Mutations of a minibinder against a SnoaL-like domain-containing protein

The target is a SnoaL-like domain-containing protein.

Target sequence: MTKKEALSFIKEMYEEVLTKFNIEKVETYFSPEYQQVTDGEVSTLDEFKKHLSTLKGLTKQLEIPAFHDVLFEEETQQGCFRYTVHVELANGDRGFIDVMALFTLLDGKIIRCDELTRAHEKHETFEQLGHIS

Starting binder sequence: SNNDAVAALVSMMFAFLGGGGKSMQNKADEYLKELDDADAEDLKKLLKSIKEIRAMIRKLMDPEDLKEYEKQFDYLEKEIEKKIKNQ

Modelled complex:
Amino acid sequence: MTKKEALSFIKEMYEEVLTKFNIEKVETYFSPEYQQVTDGEVSTLDEFKKHLSTLKGLTKQLEIPAFHDVLFEEETQQGCFRYTVHVELANGDRGFIDVMALFTLLDGKIIRCDELTRAHEKHETFEQLGHIS
Amino acid sequence: SNNDAVAALVSMMFAFLGGGGKSMQNKADEYLKELDDADAEDLKKLLKSIKEIRAMIRKLMDPEDLKEYEKQFDYLEKEIEKKIKNQ
Repeated sequence: MTKKEALSFIKEMYEEVLTKFNIEKVETYFSPEYQQVTDGEVSTLDEFKKHLSTLKGLTKQLEIPAFHDVLFEEETQQGCFRYTVHVELANGDRGFIDVMALFTLLDGKIIRCDELTRAHEKHETFEQLGHIS
Repeated sequence: SNNDAVAALVSMMFAFLGGGGKSMQNKADEYLKELDDADAEDLKKLLKSIKEIRAMIRKLMDPEDLKEYEKQFDYLEKEIEKKIKNQ
């Protein structure tokens, strides 16, 4: 894939699979041999689909308002996406998750994702420096 | 603050469910450390949120998949209950 094609493909995947929870479309974007590594935990495609099904039942709304950083290397077919997920659970509780995800593409599909996640925290670094109020 | 603690909980739980349950211990310990300054009222509200999320997960997951998450929920609830008693 070209950079432009890969970025469009992965952003469509995020919209269809995560924001819309269209689990039936997982195999449109992901290889049958997909491996996900999230914070050191390895999941197969079938385990990933199970996780999505649980999250779908738990989630009232999921948004990714913006992608903070997006990089793609055409020689390796690897894309790095950095963003914050905004989630509202069915009970009305809300959360914000910082994600850094490294996708590997093969044969026009996602074969691997390595991601790090953490709860989003407010940082006072700029307030300490006097640049943000 | 109260809202920040609940938001951090939701964020941690969402990440646990998205990544699988096997490495939840480190994230739970980080979360509990951030609660050292929380008062008993905030801790009780948080415990209510944990129990609500736990109840939803029990309806959604197969019992075998649920086993590891149940251990982490037991740990979180016990540690938060300790913090409430130590107020």

All structures and effects on binding are computed estimates, and none has been tested by experiment.

The first candidate changes the binder's F to V at position 14, A to I at 15, G to A at 18 and I to V at 57. It is predicted to outperform the starting design and becomes the current lead. F14 packs against target L55, L62 and I97, whereas V14 keeps only I97. Next door, A15 only grazes target T117, but I15 packs against I97, T117 and R118. A18 makes light contact, V57 loosens from target L58, and the pose shifts, bringing binder A7 onto target F96. Moving hydrophobic bulk from position 14 to 15 may seat the first helix better, although no mutation is isolated.

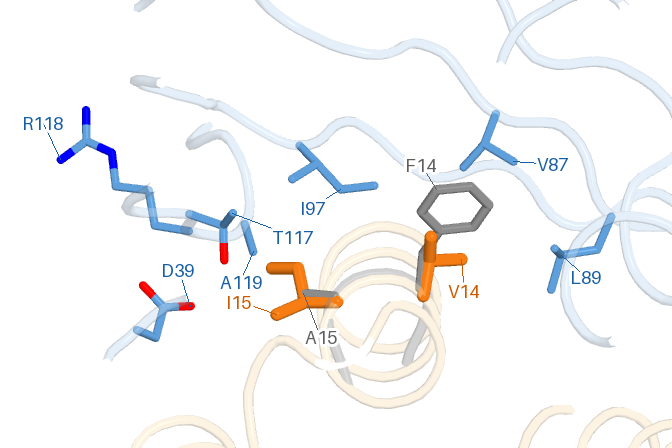
F to V at position 14 and A to I at 15 near target I97, T117 and R118, with old side chains gray, new ones orange and target residues blue. Throughout, dashed lines are the polar contacts of just the one model drawn; the description keeps to bonds found in a majority of the models.

The mutation K to E at position 44 is predicted to make little difference to binding and is not kept. Neither side chain steadily contacts the target, which may be why the charge reversal is tolerated.

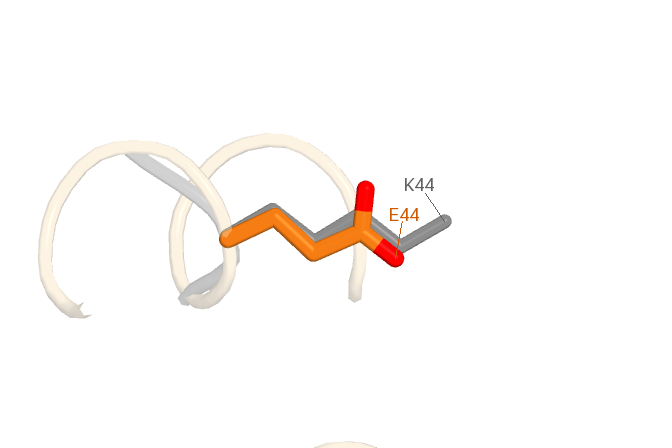
K to E at position 44, with no target residue close enough to draw.

Combining A to F at position 8, V to S at 10, S to D at 49 and D to A at 62 leaves predicted affinity lower. F8 gains packing on target A119 and E121, but the small, polar S10 loses the contacts of V10 with target D93 and G95. D49 replaces a hydrogen bond to D93 with a nearby like charge, a plausible penalty. A62 gives up slight contact with target K50.

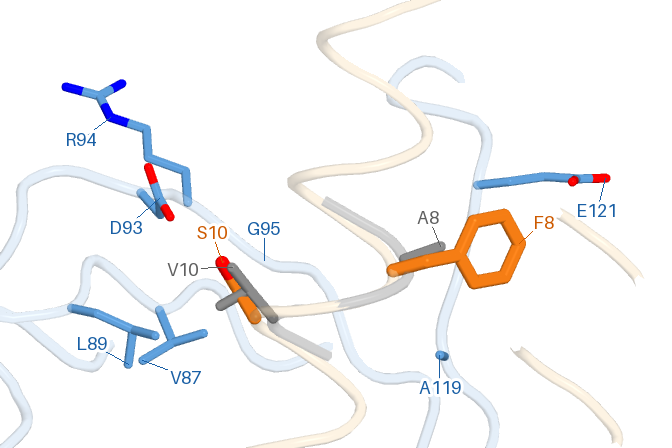
V to S at position 10 and A to F at 8, with target L89, D93, G95, A119 and E121.

The next candidate has V to T at position 10, V to E at 14, A to G at 18 and I to V at 53, and is expected to bind far worse. The pose shifts. T10 leaves target L89, and E14 leaves I97 for T117, R118 and the A119 backbone. G18 makes only glancing contacts, V53 loosens from L89, and binder S11 loses its hydrogen bond to the target F96 backbone. A charge at position 14 probably suits the hydrophobic surface around I97 poorly.

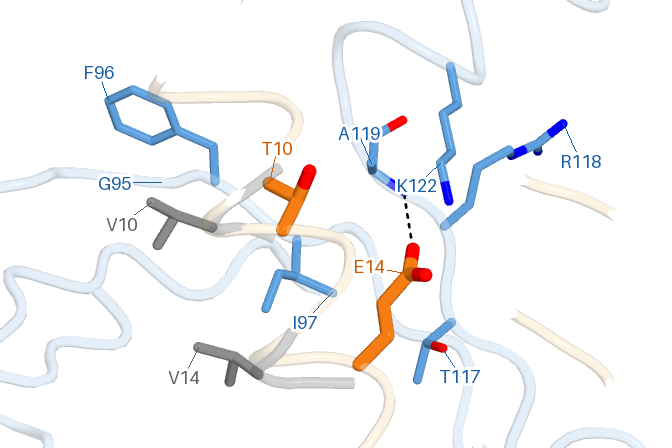
V to T at position 10 and V to E at 14, with target F96, I97, T117 and A119.

Changing L to P at position 17 appears detrimental to predicted binding. L17 lightly touches target H51, T54, L55 and L58, while P17 packs against H51 and forms a backbone hydrogen bond to it. The pose shifts, however, and binder A7 and V10 lose contacts with target F96, L89 and D93. Proline lacks the amide hydrogen needed within a helix, so distortion is a likely cause.

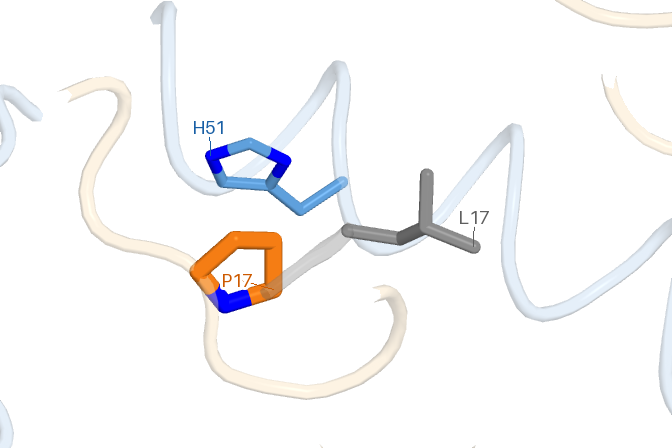
L to P at position 17 beside target H51, with the old binder overlaid on the new pose.

The variant with V to L at position 14, K to I at 22, L to A at 60 and M to K at 61 models as a weaker binder than the current lead. L14 adds packing on target V87 and L89, and K61 hydrogen-bonds to target T54. However, I22 nearly loses the contact K22 makes with the target's acidic E41, and A60 trades target G57 and L58 for T54. These losses may outweigh the gains.

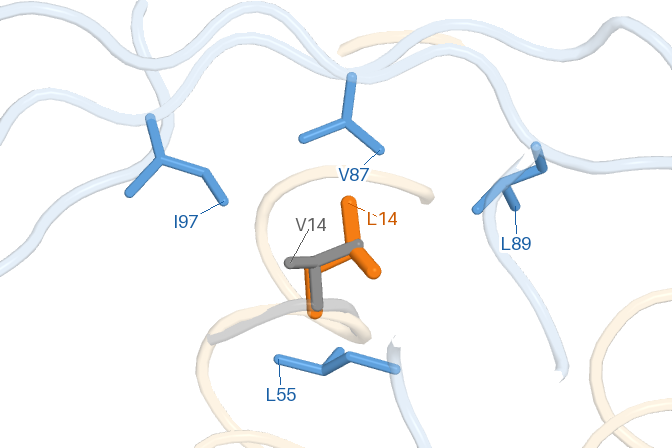
V to L at position 14, with target L55, V87, L89 and I97.

With A to M at position 8, G to R at 20, I to V at 53 and M to Q at 61, the binder is predicted to fall far short of the current lead. M8 reaches target E121 and R20 reaches E41, while V53 recedes from L89 and Q61 loses a light contact with T54. Shortening position 53 and replacing a flexible loop glycine may both be costly, but the contacts do not explain so large a drop.

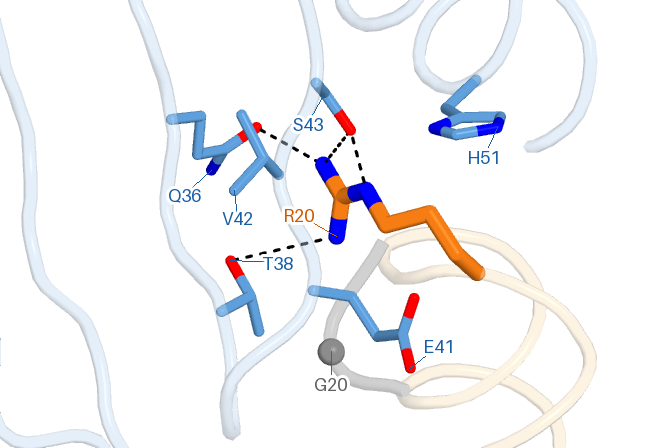
G to R at position 20 near target E41 and V42, with the old binder overlaid on the new pose.

G to T at position 19 makes no clear difference to computed binding and is not retained here. Threonine turns glancing contacts into packing on target T38 and E41. Its weak helix propensity may offset that gain.

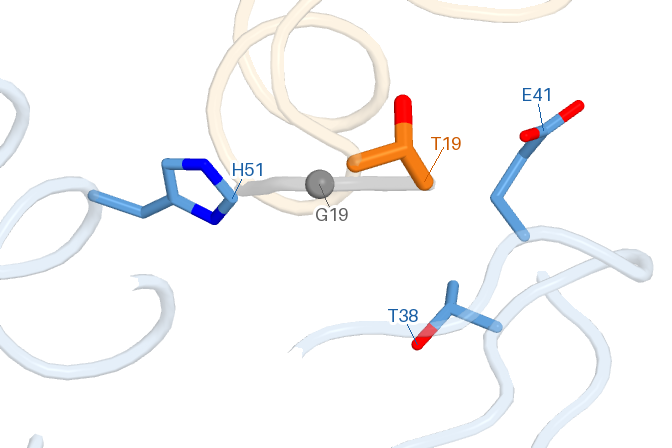
G to T at position 19, with target T38, E41 and H51.

Together, G to R at position 20, G to W at 21, K to E at 22 and M to K at 61 reduce predicted affinity. R20 packs against target E41 and V42 and hydrogen-bonds to the V42 backbone, and K61 bonds to target T54. W21 finds no steady partner, and E22 puts a negative charge beside E41 where a lysine had packed. That repulsion, or the loss of loop glycines, could account for the decline.

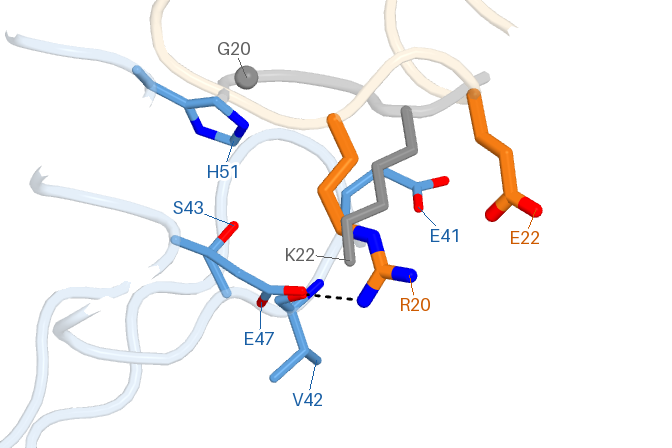
G to R at position 20 and K to E at 22 near target E41, V42 and E47, with the old binder overlaid on the new pose.

L to V at position 46 is expected to give a better binder, which becomes the current lead. Neither residue steadily touches the target. Binder V57 gains packing on target L58, but it also does so with the neutral mutation at position 44, so the contacts leave this gain unexplained.

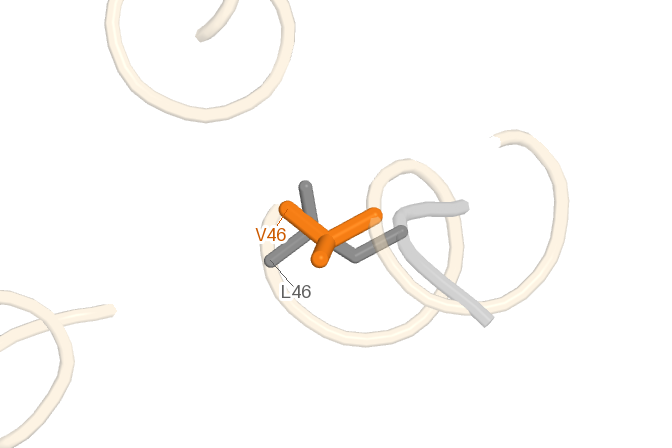
L to V at position 46, with no target residue close enough to draw.

The set of G to T at position 19, N to P at 26, E to R at 30 and E to S at 52 appears beneficial to predicted binding and is carried forward. S52 keeps the hydrogen bond of E52 to target N91 while removing a negative charge near target D93, a plausible source of the gain. T19 packs on target T38 but was neutral alone, and positions 26 and 30 have no steady target contact before or after. Binder K22 also gains a hydrogen bond to the target V42 backbone, and binder M56 reaches target L89.

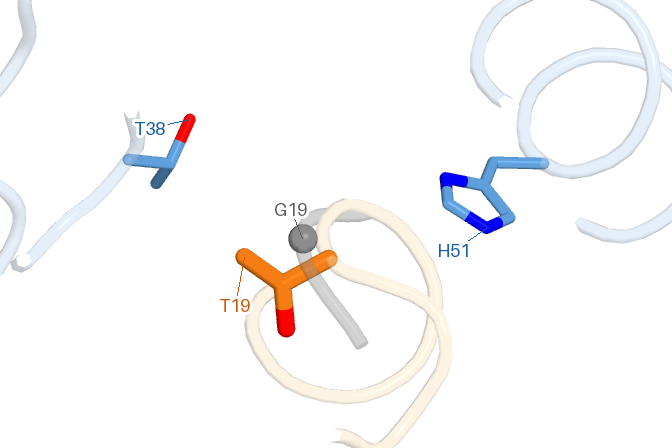
G to T at position 19, with target T38 and H51.

The candidate with N to S at position 2, I to D at 15, A to G at 18 and S to E at 52 models as a much weaker binder than the current lead. D15 hydrogen-bonds to target T117 but loses the packing of I15 on I97 and R118 and lies near the like-charged D39. G18 loses a backbone hydrogen bond to target H51, and E52 returns a negative charge to the vicinity of D93. Position 2 stays clear of the target. Repulsion and lost packing probably act together.

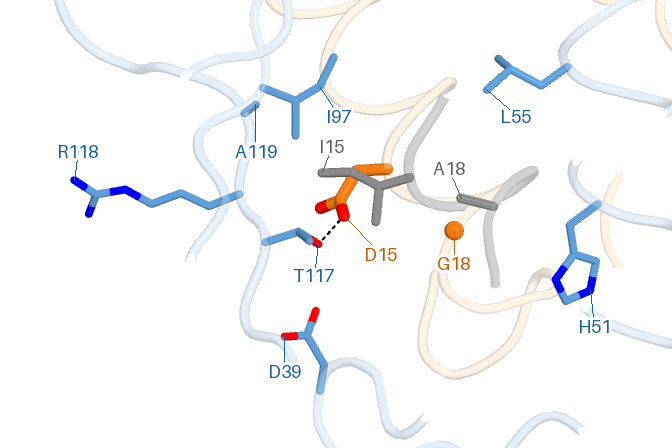
I to D at position 15 and A to G at 18, with target D39, H51, I97 and T117.

With Y to F at position 31, the binder is predicted to perform like the current lead, which is retained. Neither ring steadily contacts the target, so the hydroxyl seems dispensable.

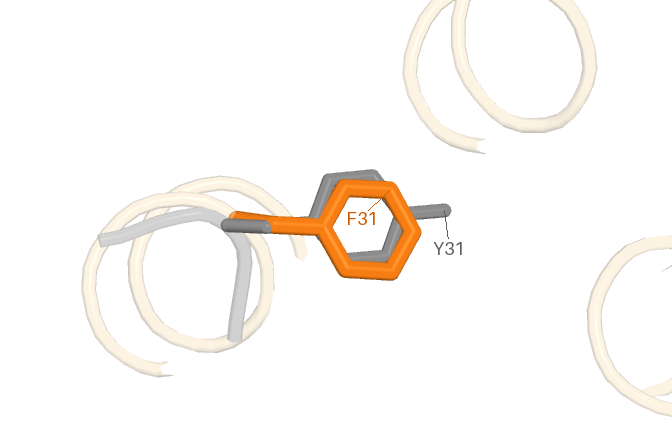
Y to F at position 31, with no target residue close enough to draw.

Introducing K to T at position 22, S to D at 49, I to V at 53 and M to F at 56 brings a large loss in computed binding. T22 hydrogen-bonds to target E41 but forfeits the lysine's salt bridge to E47 and its bond to V42. D49 again sets an acid against target D93. V53 loosens from target L89, and the rigid F56 keeps only L58 where the flexible methionine also reaches L89 and N91. Any of these could contribute.

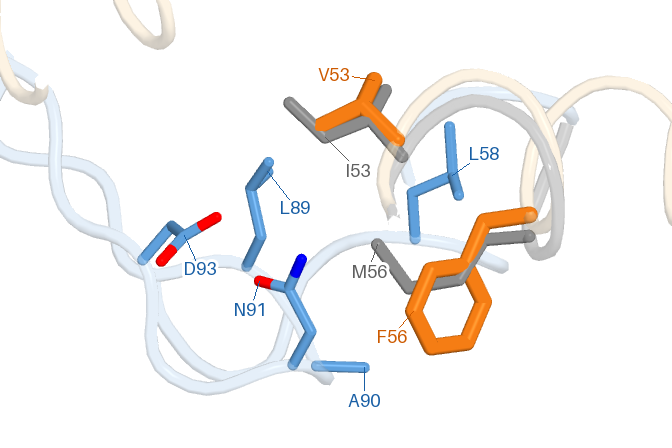
M to F at position 56 and I to V at 53, with target L58, L89 and N91.

The mutations I to L at position 15, A to E at 18, S to M at 49 and L to I at 60 leave predicted affinity far lower. The model cannot place this binder reliably, so its contacts are unknown. In the current lead, A18 sits close to target H51, where glutamate may not fit, and S49 makes a hydrogen bond to D93 that a methionine side chain cannot replace. The other mutations reshape side chains that pack on target I97 and L58.

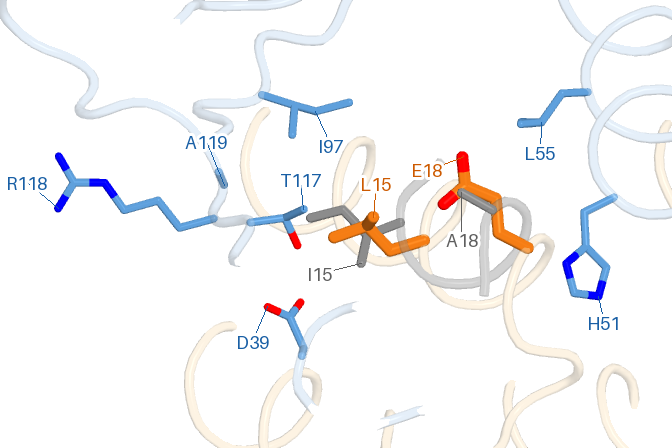
I to L at position 15 and A to E at 18 near target H51 and I97, with the variant overlaid on the earlier design's pose.

A candidate with V to E at position 10, S to T at 52, M to N at 56 and D to Y at 65 is expected to bind far worse, and its pose is also uncertain. Judging from the current lead, E10 would place a charge against target L89 and D93, T52 might disturb the bond to N91, N56 would weaken hydrophobic packing on L58 and L89, and Y65 would remove a salt bridge to K50.

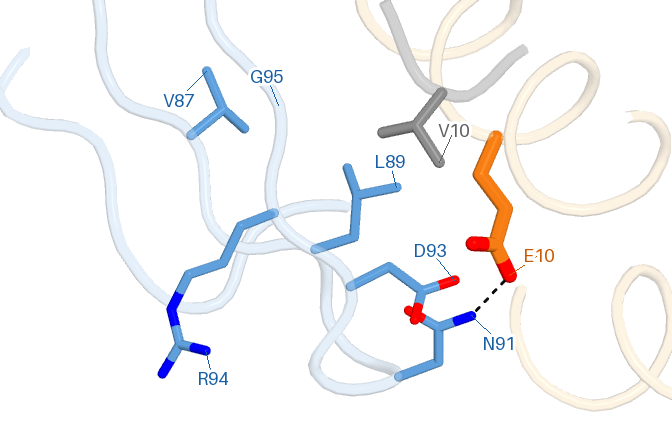
V to E at position 10, with target L89, D93, R94 and G95.

The best design retains V14, I15, A18, T19, P26, R30, V46, S52 and V57. It has a confidently modeled interface and is predicted to bind far better than the start.

Final binder sequence: SNNDAVAALVSMMVIFLATGGKSMQPKADRYLKELDDADAEDLKKVLKSIKSIRAMVRKLMDPEDLKEYEKQFDYLEKEIEKKIKNQ

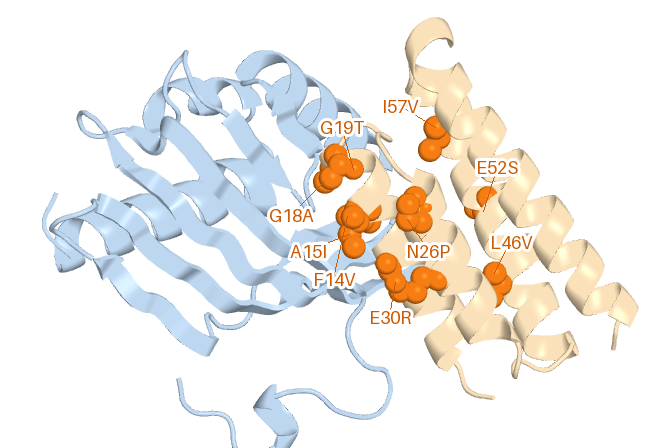
The final complex, with the target pale blue, the binder pale orange and side chains that differ from the start as orange spheres.

The predictions favor aliphatic side chains along the binder's first helix: V10 against target L89, a compact V14 and a larger I15 around target I97, L17 against target L55 and L58, and a small A18 beside target H51. On the third helix, they favor I53, M56, V57 and L60 covering target L58 and L89. Among polar residues, they favor small, neutral hydrogen bonders at binder positions 11, 49 and 52, facing the target F96 backbone, D93 and N91. Binder K22 and K27 complement target E41, E47 and D39, and binder D65 pairs with target K50. The predictions disfavor proline at binder position 17, shortening I53, and acids at 10, 14, 15, 18, 22, 49 or 52, although all but the proline are inferred from combined mutations.